User: What surface does this antibody Fv cover on its target, a cell surface protein from Chromobacteriaceae?

Target: MKYTLIALACLVSLPAAAGNATNPDVKKFVDAADLCEHFLGEIGGPGSAKEQKQLVNKANRYCDVAKRQFKKVDAKYKTDKEVQTILDDYRDELED

Starting design: VH: EVTLKESGPALVKPTQTLTLTCTFSGFSLDTSEVGVGWIRQPPGKALEWLANILSNDMKLYNPSLKNRLTISKDTSKNQVVLTMTNMDPVDTATYYCARLLFMIFDVWGQGTMVTVSS VL: DIQMTQSPSSLSASVGDRVTITCLASEDIYNNLAWYQQKPGKAPKLLIYAADSLESGVPSRFSGSGSGTDYTLTISSLQPEDFATYYCQQYDPPYLTFGGGTKVEIK

Co-folded model of the target and the binder:
Amino acid sequence: MKYTLIALACLVSLPAAAGNATNPDVKKFVDAADLCEHFLGEIGGPGSAKEQKQLVNKANRYCDVAKRQFKKVDAKYKTDKEVQTILDDYRDELED
Amino acid sequence: EVTLKESGPALVKPTQTLTLTCTFSGFSLDTSEVGVGWIRQPPGKALEWLANILSNDMKLYNPSLKNRLTISKDTSKNQVVLTMTNMDPVDTATYYCARLLFMIFDVWGQGTMVTVSS
Amino acid sequence: DIQMTQSPSSLSASVGDRVTITCLASEDIYNNLAWYQQKPGKAPKLLIYAADSLESGVPSRFSGSGSGTDYTLTISSLQPEDFATYYCQQYDPPYLTFGGGTKVEIK
């Protein structure tokens, strides 16, 4: 239930550029975004409807963290082209 | 029954690389919420988180340790390995591995003491 | 990086006393807080997660509370086996930070 967005995000945001961020704030954001993708990747697997709902709720908590950090990094590095290029890979999914 | 046990050298010289192995049983690294983490504690001091590895091989490191850490897993052996470079006497500590559920440590190993001295 | 300030660093109390330990986070951690108990020579043991959820098998005299940046562990009636050092841990993703610890000693 979110399968198409997860697959598209993972392919677009892969990975070498995101993993090589130099600013500590940007590295923190990338790690949070990767956690969001990690927990989203398990949704739609085996398990009861109740187990899947709990997994979705927990995954959404990690993705909310990534969205908060996106906002902070986007604002702080508004004029930094290298950082904006990294963020652009996530903007469709994490910018509210 | 979930257990974890740390193994590695008790004594390391300054500048050497420390390699620690966590051998675990009673669980598998096969669901997204499960991982293994490493924590250390210098004698008489507070706990310090080092690194986590998750089931999909995602790795997280304490940013204050400036790329000194490498974590890896061998799922066929139920093992997680931590490598820490450029050891210094201030790194003298008890090193723990623990099962990670989401981001909390619910089962801990007994710890192994590593002394760094010249 | 989120810093955790734990207070007091030590305290002395009598059996039966109510004990309160606090942790302050440098920024909101959204109730992503755990508490651990560590007895001398032993590994830490998880007591509480999500600020106020009691881990299975932990006595009900332990409770957690708080939100935002301010979190509290309470032992409602201190027992002899509660003589230990207590640590908070924030886990607002992606990194983890422990507090400095509170050593609880019996008077």
């Amino acid at each position: 239930m979110k399968y198409t967005l997860i697959a598209l995000a993972c392919l677009v945001s892969l990975p070498a550029a995101a993993g090589n961020a130099t600013n500590p704030d940007v590295k923190k954001f990338v790690d949070a975004a990767d956690l969001c993708e990690h927990f989203l990747g398990e949704i739609g697997g085996p398990g009861s409807a109740k187990e899947q709902k709990q997994l979705v709720n927990k995954a959404n908590r990690y993705c909310d963290v990534a969205k908060r950090q996106f906002k902070k990094v986007d604002a702080k590095y508004k004029t930094d082209k290298e950082v904006q290029t990294i963020l652009d890979d996530y903007r469709d999914e994490l910018e509210d | 029954e979930v257990t974890l046990k740390e193994s590695g050298p008790a004594l390391v010289k300054p500048t050497q690389t420390l390699t620690l192995t966590c051998t675990f049983s009673g669980f598998s690294l096969d669901t997204s919420e499960v991982g293994v983490g490493w924590i250390r504690q210098p004698p008489g001091k507070a706990l310090e988180w080092l690194a986590n590895i998750l089931s999909n091989d995602m790795k997280l490191y304490n940013p204050s340790l400036k790329n000194r850490l490498t974590i890896s897993k061998d799922t066929s052996k139920n093992q997680v390995v931590l490598t820490m470079t450029n050891m210094d006497p201030v790194d003298t500590a008890t090193y723990y591995c623990a099962r990670l559920l989401f981001m909390i440590f619910d089962v801990w190993g007994q710890g192994t003491m590593v002394t760094v001295s010249s | 990086d989120i810093q955790m300030t734990q207070s007091p660093s030590s305290l002395s109390a009598s059996v039966g006393d109510r004990v309160t330990i606090t942790c302050l986070a440098s920024e909101d951690i959204y109730n992503n807080l755990a508490w651990y108990q560590q007895k001398p020579g032993k590994a830490p043991k998880l007591l509480i997660y999500a600020a106020d959820s009691l881990e299975s098998g932990v006595p009900s005299r332990f409770s957690g509370s708080g939100s935002g940046t301010d979190y509290t562990l309470t032992i409602s009636s201190l027992q002899p086996e509660d003589f230990a050092t207590y640590y908070c841990q924030q886990y607002d993703p992606p990194y983890l930070t422990f507090g400095g610890g509170t050593k609880v000693e019996i008077k």

Model: It covers a helical face where target Leu35, Phe39, Tyr62 and Val65 offer hydrophobic surface, alongside His38 and charged residues such as Lys28, Asp31, Glu42 and Arg61. All structures here are computed, and each effect on binding is a prediction drawn from them rather than a measurement. Numbering is sequential along each chain, not by an antibody scheme.

User: What happens with VH p.Met58Phe in CDR-H2 and VL p.Tyr95Gln in CDR-L3?

Model: Predicted binding is far weaker than for the starting design. VH Met58 originally rests against target Asp34 and Leu35, while VL Tyr95 lies against target Lys28 and hydrogen-bonds to Asp31. The candidate cannot be placed reliably, so its contacts are unknown and neither substitution can be singled out.

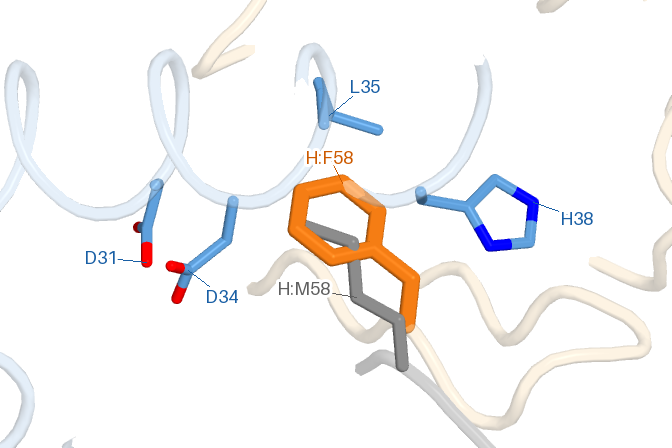
VH p.Met58Phe is laid onto the earlier pose, with the old side chain gray, the new one orange and target Asp31, Asp34, Leu35 and His38 blue. The close-ups each come from a single predicted structure, whose polar contacts are dashed; the discussion ignores those that don't recur across predictions.

User: How about VH p.Ser32Leu in CDR-H1 with VH p.Leu54His in CDR-H2?

Model: Predicted binding is about the same, so the starting design stays. VH Ser32 touches target His38, Phe39 and Glu42, whereas leucine keeps only Glu42, and VH His54 merely grazes the target His38 that leucine leaned on. A new backbone hydrogen bond from VH Glu33 to target Glu42 may help offset lost VL contacts with target Arg61 and Arg68.

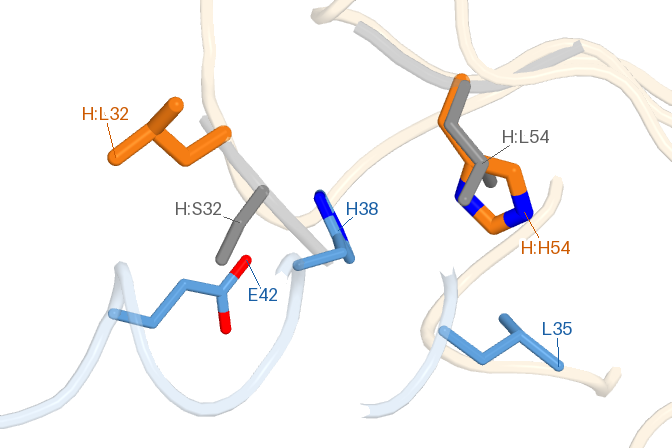
VH p.Ser32Leu and p.Leu54His appear near target Leu35, His38 and Glu42, with the old binder laid onto the new pose.

User: And VL p.Asp92Leu with VL p.Tyr95Arg, both in CDR-L3?

Model: This candidate is predicted to bind far more weakly. It removes the carboxylate that pairs with target Arg68 and the tyrosine that bonds to target Asp31. Either loss could matter, but no dependable pose shows what replaces them.

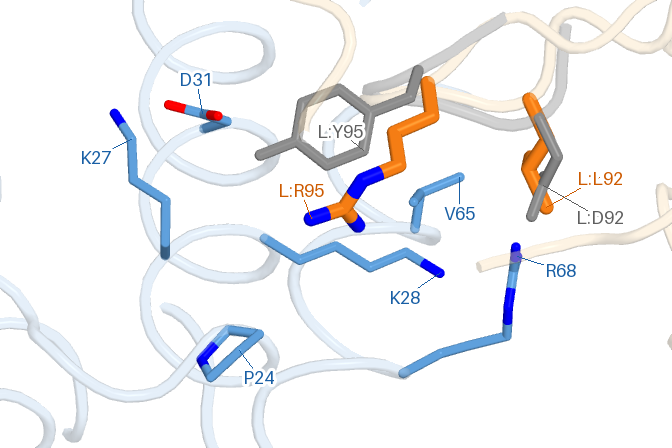
VL p.Asp92Leu and p.Tyr95Arg are laid onto the earlier pose near target Lys28, Asp31 and Arg68.

User: What do VH p.Leu54Gln and, in CDR-L3, VL p.Pro93Asn do?

Model: They make predicted binding weaker. VL Pro93 sits against target Tyr62 and Val65, while asparagine meets target Lys28 and Gln69 instead. VH position 54 moves from target His38 to Phe39, and VH Ser32 loses its packing. Giving up proline's nonpolar fit is one plausible cost.

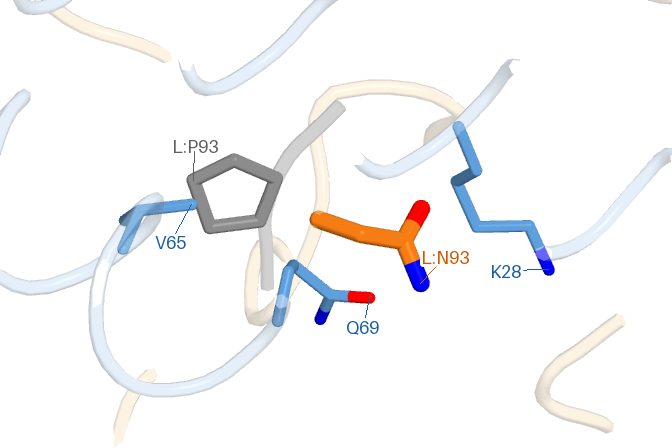
VL p.Pro93Asn is shown with target Lys28, Val65 and Gln69, the old binder overlaid on the new pose.

User: What about VL p.Pro94Tyr alone, in the same loop?

Model: The candidate is predicted to bind more weakly. Proline nestles against target Lys28, Asp31 and Ala32. Tyrosine reaches target Leu35 and Tyr62 and hydrogen-bonds to Gln69 and the Lys28 backbone, but the pose shifts and VH loses some packing. The larger ring probably gains local contacts at the expense of the overall fit.

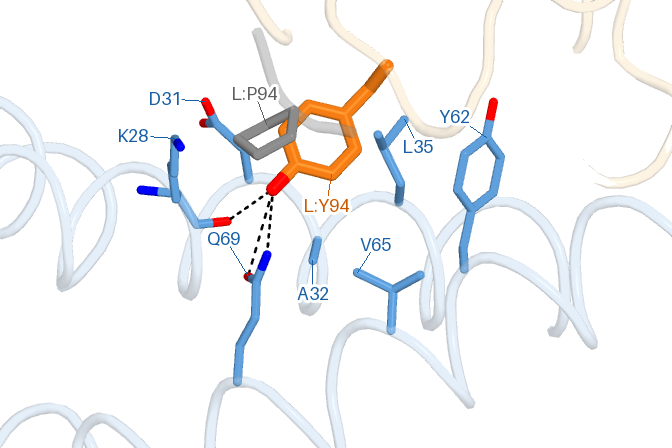
VL p.Pro94Tyr is shown among target Lys28, Asp31, Ala32, Leu35, Tyr62 and Gln69.

User: How does VH p.Phe102Asn in CDR-H3 fare with VL p.Pro93Tyr?

Model: Predicted binding is weaker, and the binder adopts a different pose. VH Phe102 contacts target Phe39, Lys58 and Tyr62, whereas asparagine reaches only Leu55. VL Tyr93 keeps target Tyr62 but loses Val65. Both original rings may help seat the binder.

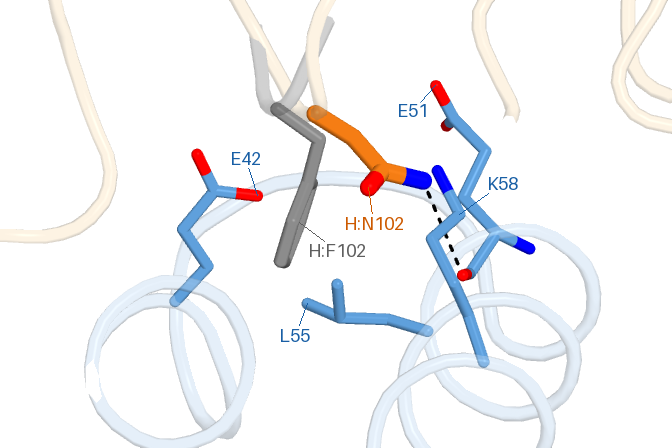
VH p.Phe102Asn appears with target Glu42, Glu51, Leu55 and Lys58, the old binder laid onto the new pose.

User: What does VH p.Asn56Thr do in CDR-H2?

Model: It leaves predicted binding essentially unchanged. Like asparagine, threonine touches target His38 and hydrogen-bonds to it, so one small polar side chain seems able to stand in for the other.

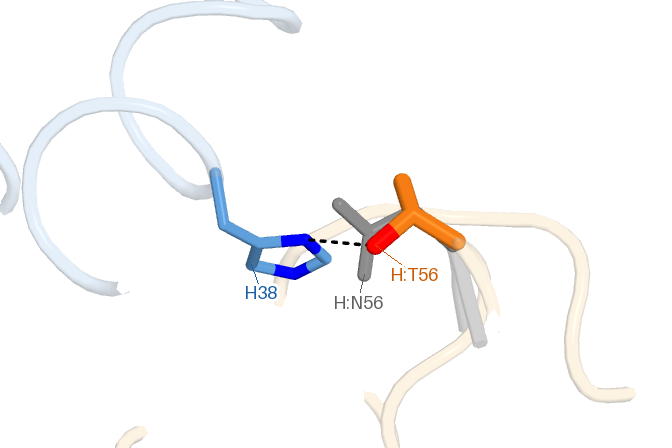
VH p.Asn56Thr is shown beside target His38.

User: And VL p.Tyr30Thr with VL p.Asn32Thr, in CDR-L1?

Model: This candidate is predicted to bind about as tightly, leaving the starting design as the best design so far. VL Tyr30 lies against target Arg68 and VL Asn32 hydrogen-bonds to target Arg61, while the threonines hardly reach these arginines. Those contacts therefore appear dispensable.

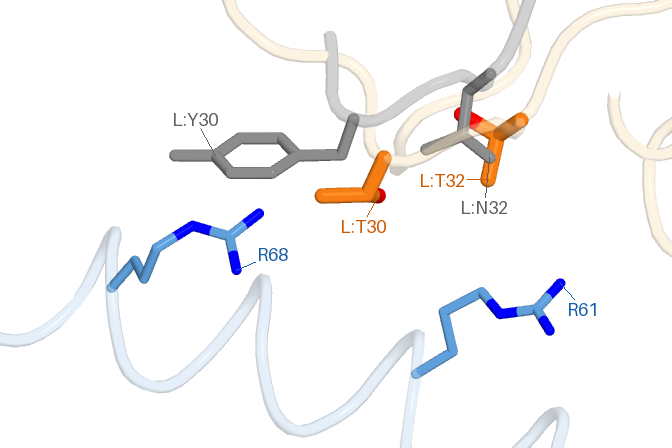
VL p.Tyr30Thr and p.Asn32Thr are shown with target Arg61 and Arg68.

User: What comes of VH p.Asn56Asp?

Model: Predicted binding is stronger, and this becomes the best design so far. Aspartate keeps the packing and hydrogen bond with target His38, and its negative charge may suit histidine better than a neutral group does. Elsewhere, VL Asp1 gains a salt bridge to target Lys28 and VL Tyr91 a backbone hydrogen bond to target Tyr62, although VH Ser32 and Phe102 lose some packing.

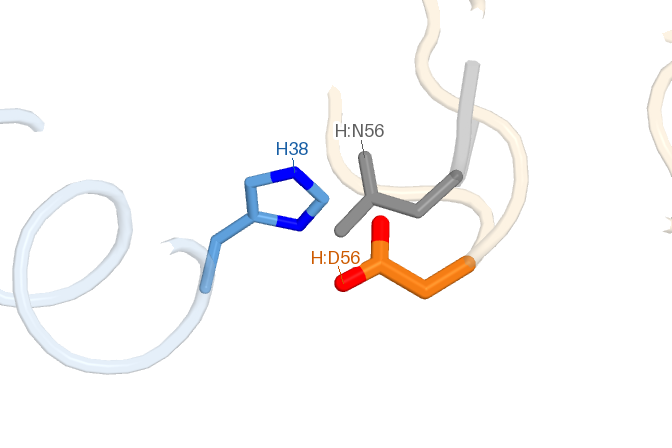
VH p.Asn56Asp is shown beside target His38.

User: On that design, what about VH p.Phe102Tyr with VL p.Tyr95Asn?

Model: The candidate is predicted to bind far more weakly and is dropped. Beforehand, VH Phe102 rests on target Leu55 and Lys58, and VL Tyr95 on target Lys28 and Asp31; afterward there is no trustworthy pose. Replacing VL Tyr95 again accompanies a large loss, which suggests it matters, though always with a second substitution present.

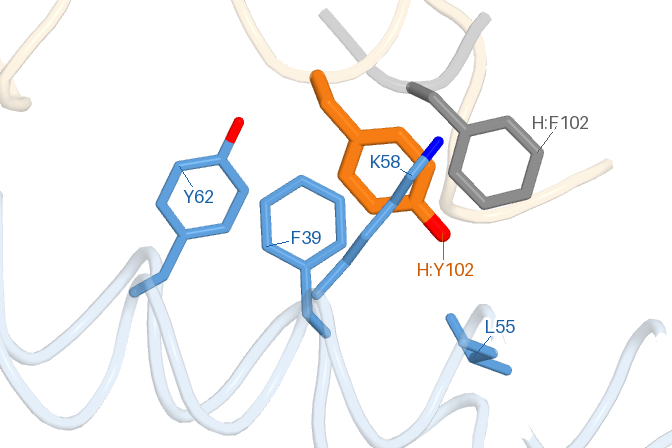
VH p.Phe102Tyr is shown with target Phe39, Leu55, Lys58 and Tyr62.

User: How about VH p.Glu33Asp in CDR-H1 with VH p.Met58Leu?

Model: Together they give stronger predicted binding, and both carry forward. VH Leu58 keeps methionine's contacts with target Asp34 and Leu35 and adds His38. VH Asp33 loses target Leu55 and gains a backbone hydrogen bond to Glu42, though the two negative charges remain close. Either the added packing or the new bond could be responsible.

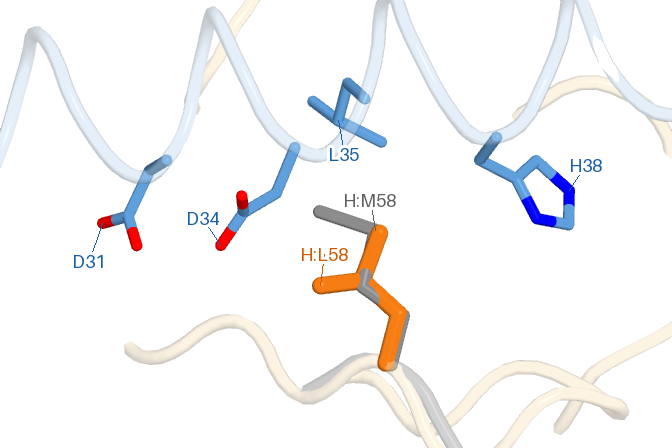
VH p.Met58Leu is shown with target Asp31, Asp34, Leu35 and His38.

User: What happens with VH p.Ser32Asp and, in CDR-H3, VH p.Leu101Arg?

Model: This candidate is predicted to bind more tightly and becomes the best design so far. VH Ser32 only brushes target Glu42, aspartate there makes no consistent contact, and neither does VH position 101 before or after. The contacts do not explain the gain.

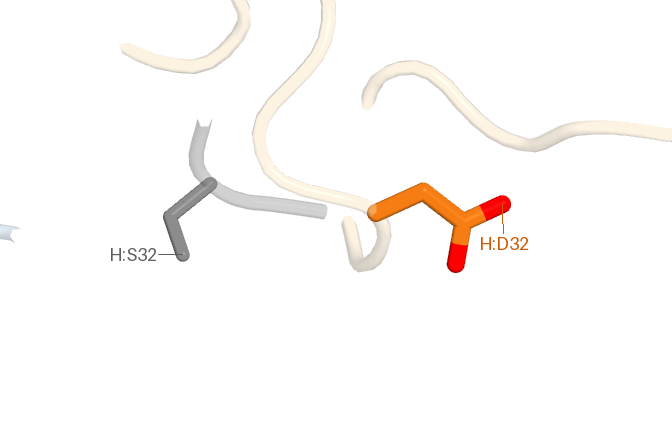
VH p.Ser32Asp is shown with the old binder laid onto the new pose and no target residue near enough to draw.

User: What if VH p.Asp32Ser and VH p.Asp33Glu restore those starting residues?

Model: Predicted binding holds about level, so both aspartates stay. VH Ser32 now touches target Glu42, while VH Glu33 makes a backbone hydrogen bond to it but approaches the like-charged target Glu51. VH Arg101 gains a salt bridge to that same Glu51. The result hints that VH Leu58 and Arg101 matter more to the earlier gains, though neither is tested alone.

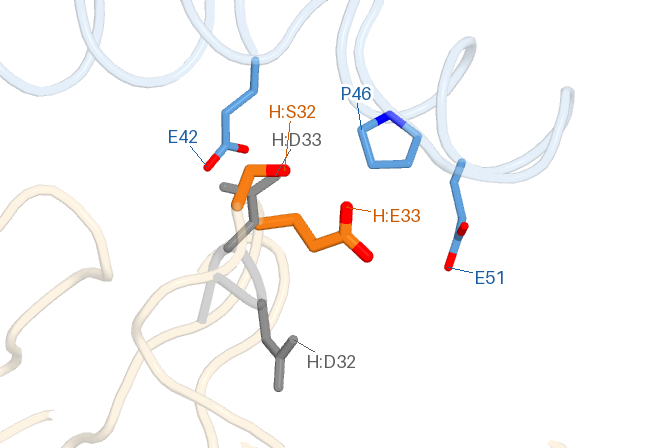
VH p.Asp32Ser and p.Asp33Glu are shown with target Glu42, Pro46 and Glu51.

User: And VH p.Asp56Asn with VH p.Met103Thr in CDR-H3?

Model: Predicted binding is far weaker. VH Met103 spans target Leu35, Phe39 and Tyr62, whereas the shorter, more polar threonine scarcely reaches Tyr62. VH Asn56 still hydrogen-bonds to target His38. Uncovering the hydrophobic patch is probably costly, but the candidate also undoes a favorable substitution, so the loss may be shared.

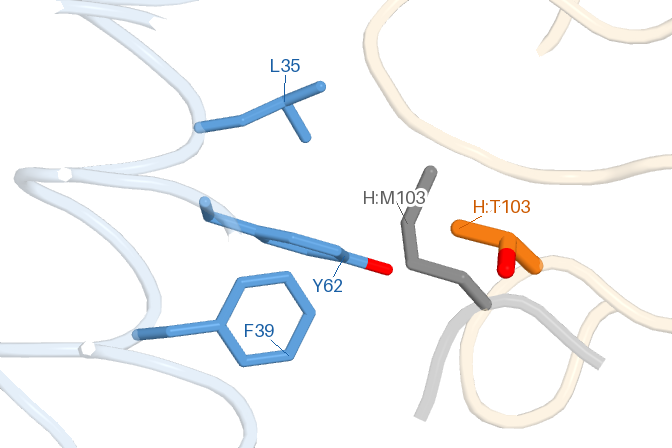
VH p.Met103Thr is shown with target Leu35, Phe39 and Tyr62.

User: How does VH p.Asp56Tyr fare?

Model: It is predicted to bind far more weakly than the best design so far. Tyrosine touches target His38 and Glu42 but lacks aspartate's hydrogen bond. The pose shifts, and VH Met103 comes away from target Leu35 and Phe39. This position seems to need a small hydrogen-bonding side chain.

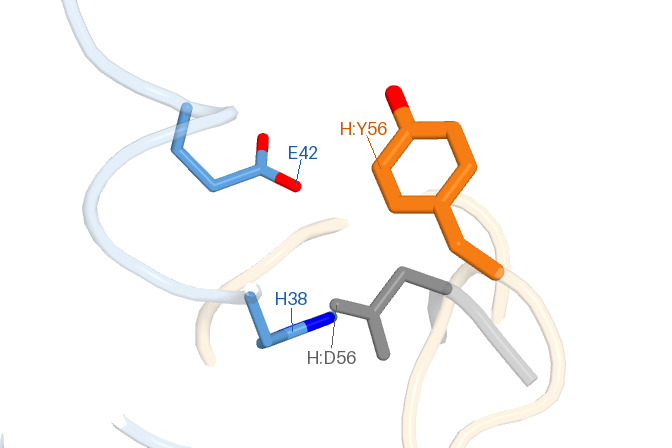
VH p.Asp56Tyr appears beside target His38 and Glu42, with the old binder laid onto the new pose.

User: What does VL p.Pro94Trp do?

Model: Predicted binding becomes far weaker, so proline stays. Its fit against target Lys28, Asp31 and Ala32 gives way to a candidate with no reliable placement. Together with the tyrosine result, this suggests too little room for a large aromatic ring.

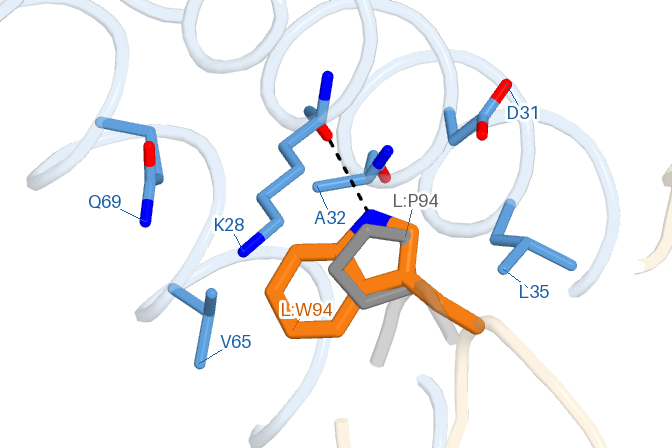
VL p.Pro94Trp is shown with target Lys28, Asp31, Ala32, Leu35, Val65 and Gln69.

User: Which design is best overall?

Model: It carries VH p.Ser32Asp, p.Glu33Asp, p.Asn56Asp, p.Met58Leu and p.Leu101Arg, with VL unchanged. It is predicted to bind far more tightly than the starting design, and its interface is modelled with confidence.

Final design: VH: EVTLKESGPALVKPTQTLTLTCTFSGFSLDTDDVGVGWIRQPPGKALEWLANILSDDLKLYNPSLKNRLTISKDTSKNQVVLTMTNMDPVDTATYYCARLRFMIFDVWGQGTMVTVSS VL: DIQMTQSPSSLSASVGDRVTITCLASEDIYNNLAWYQQKPGKAPKLLIYAADSLESGVPSRFSGSGSGTDYTLTISSLQPEDFATYYCQQYDPPYLTFGGGTKVEIK

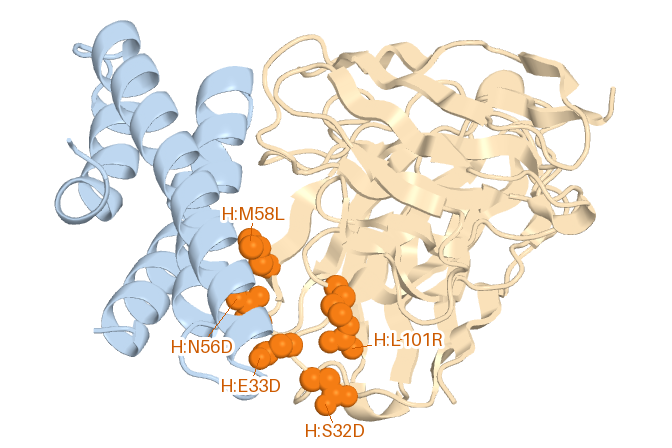
The whole final complex shows the target in pale blue, the binder in pale orange and the side chains that differ from the start as orange spheres.

User: What does this target want from a binder?

Model: The predictions favor hydrophobic cover across its helices: VH Met103 on target Leu35, Phe39 and Tyr62, VH Phe102 on target Leu55 and Lys58, and VH Leu54, Leu58 and Leu60 around target Leu35 and His38. At VH position 56 they favor a small hydrogen-bonding partner for target His38, with aspartate the best of those tried.

In VL, they favor keeping Pro93 against target Tyr62 and Val65, compact Pro94 against target Ala32, and Tyr95 bonded to target Asp31. VL Asp92 pairs with a target arginine, Arg61 in the final design. Positions 30 and 32 of VL and 32 and 33 of VH appear more tolerant.

The clearest things to avoid are large aromatic rings at VH position 56 and VL position 94. Paired substitutions also argue, less directly, against replacing VL Tyr95 or putting small polar residues at VH positions 102 and 103.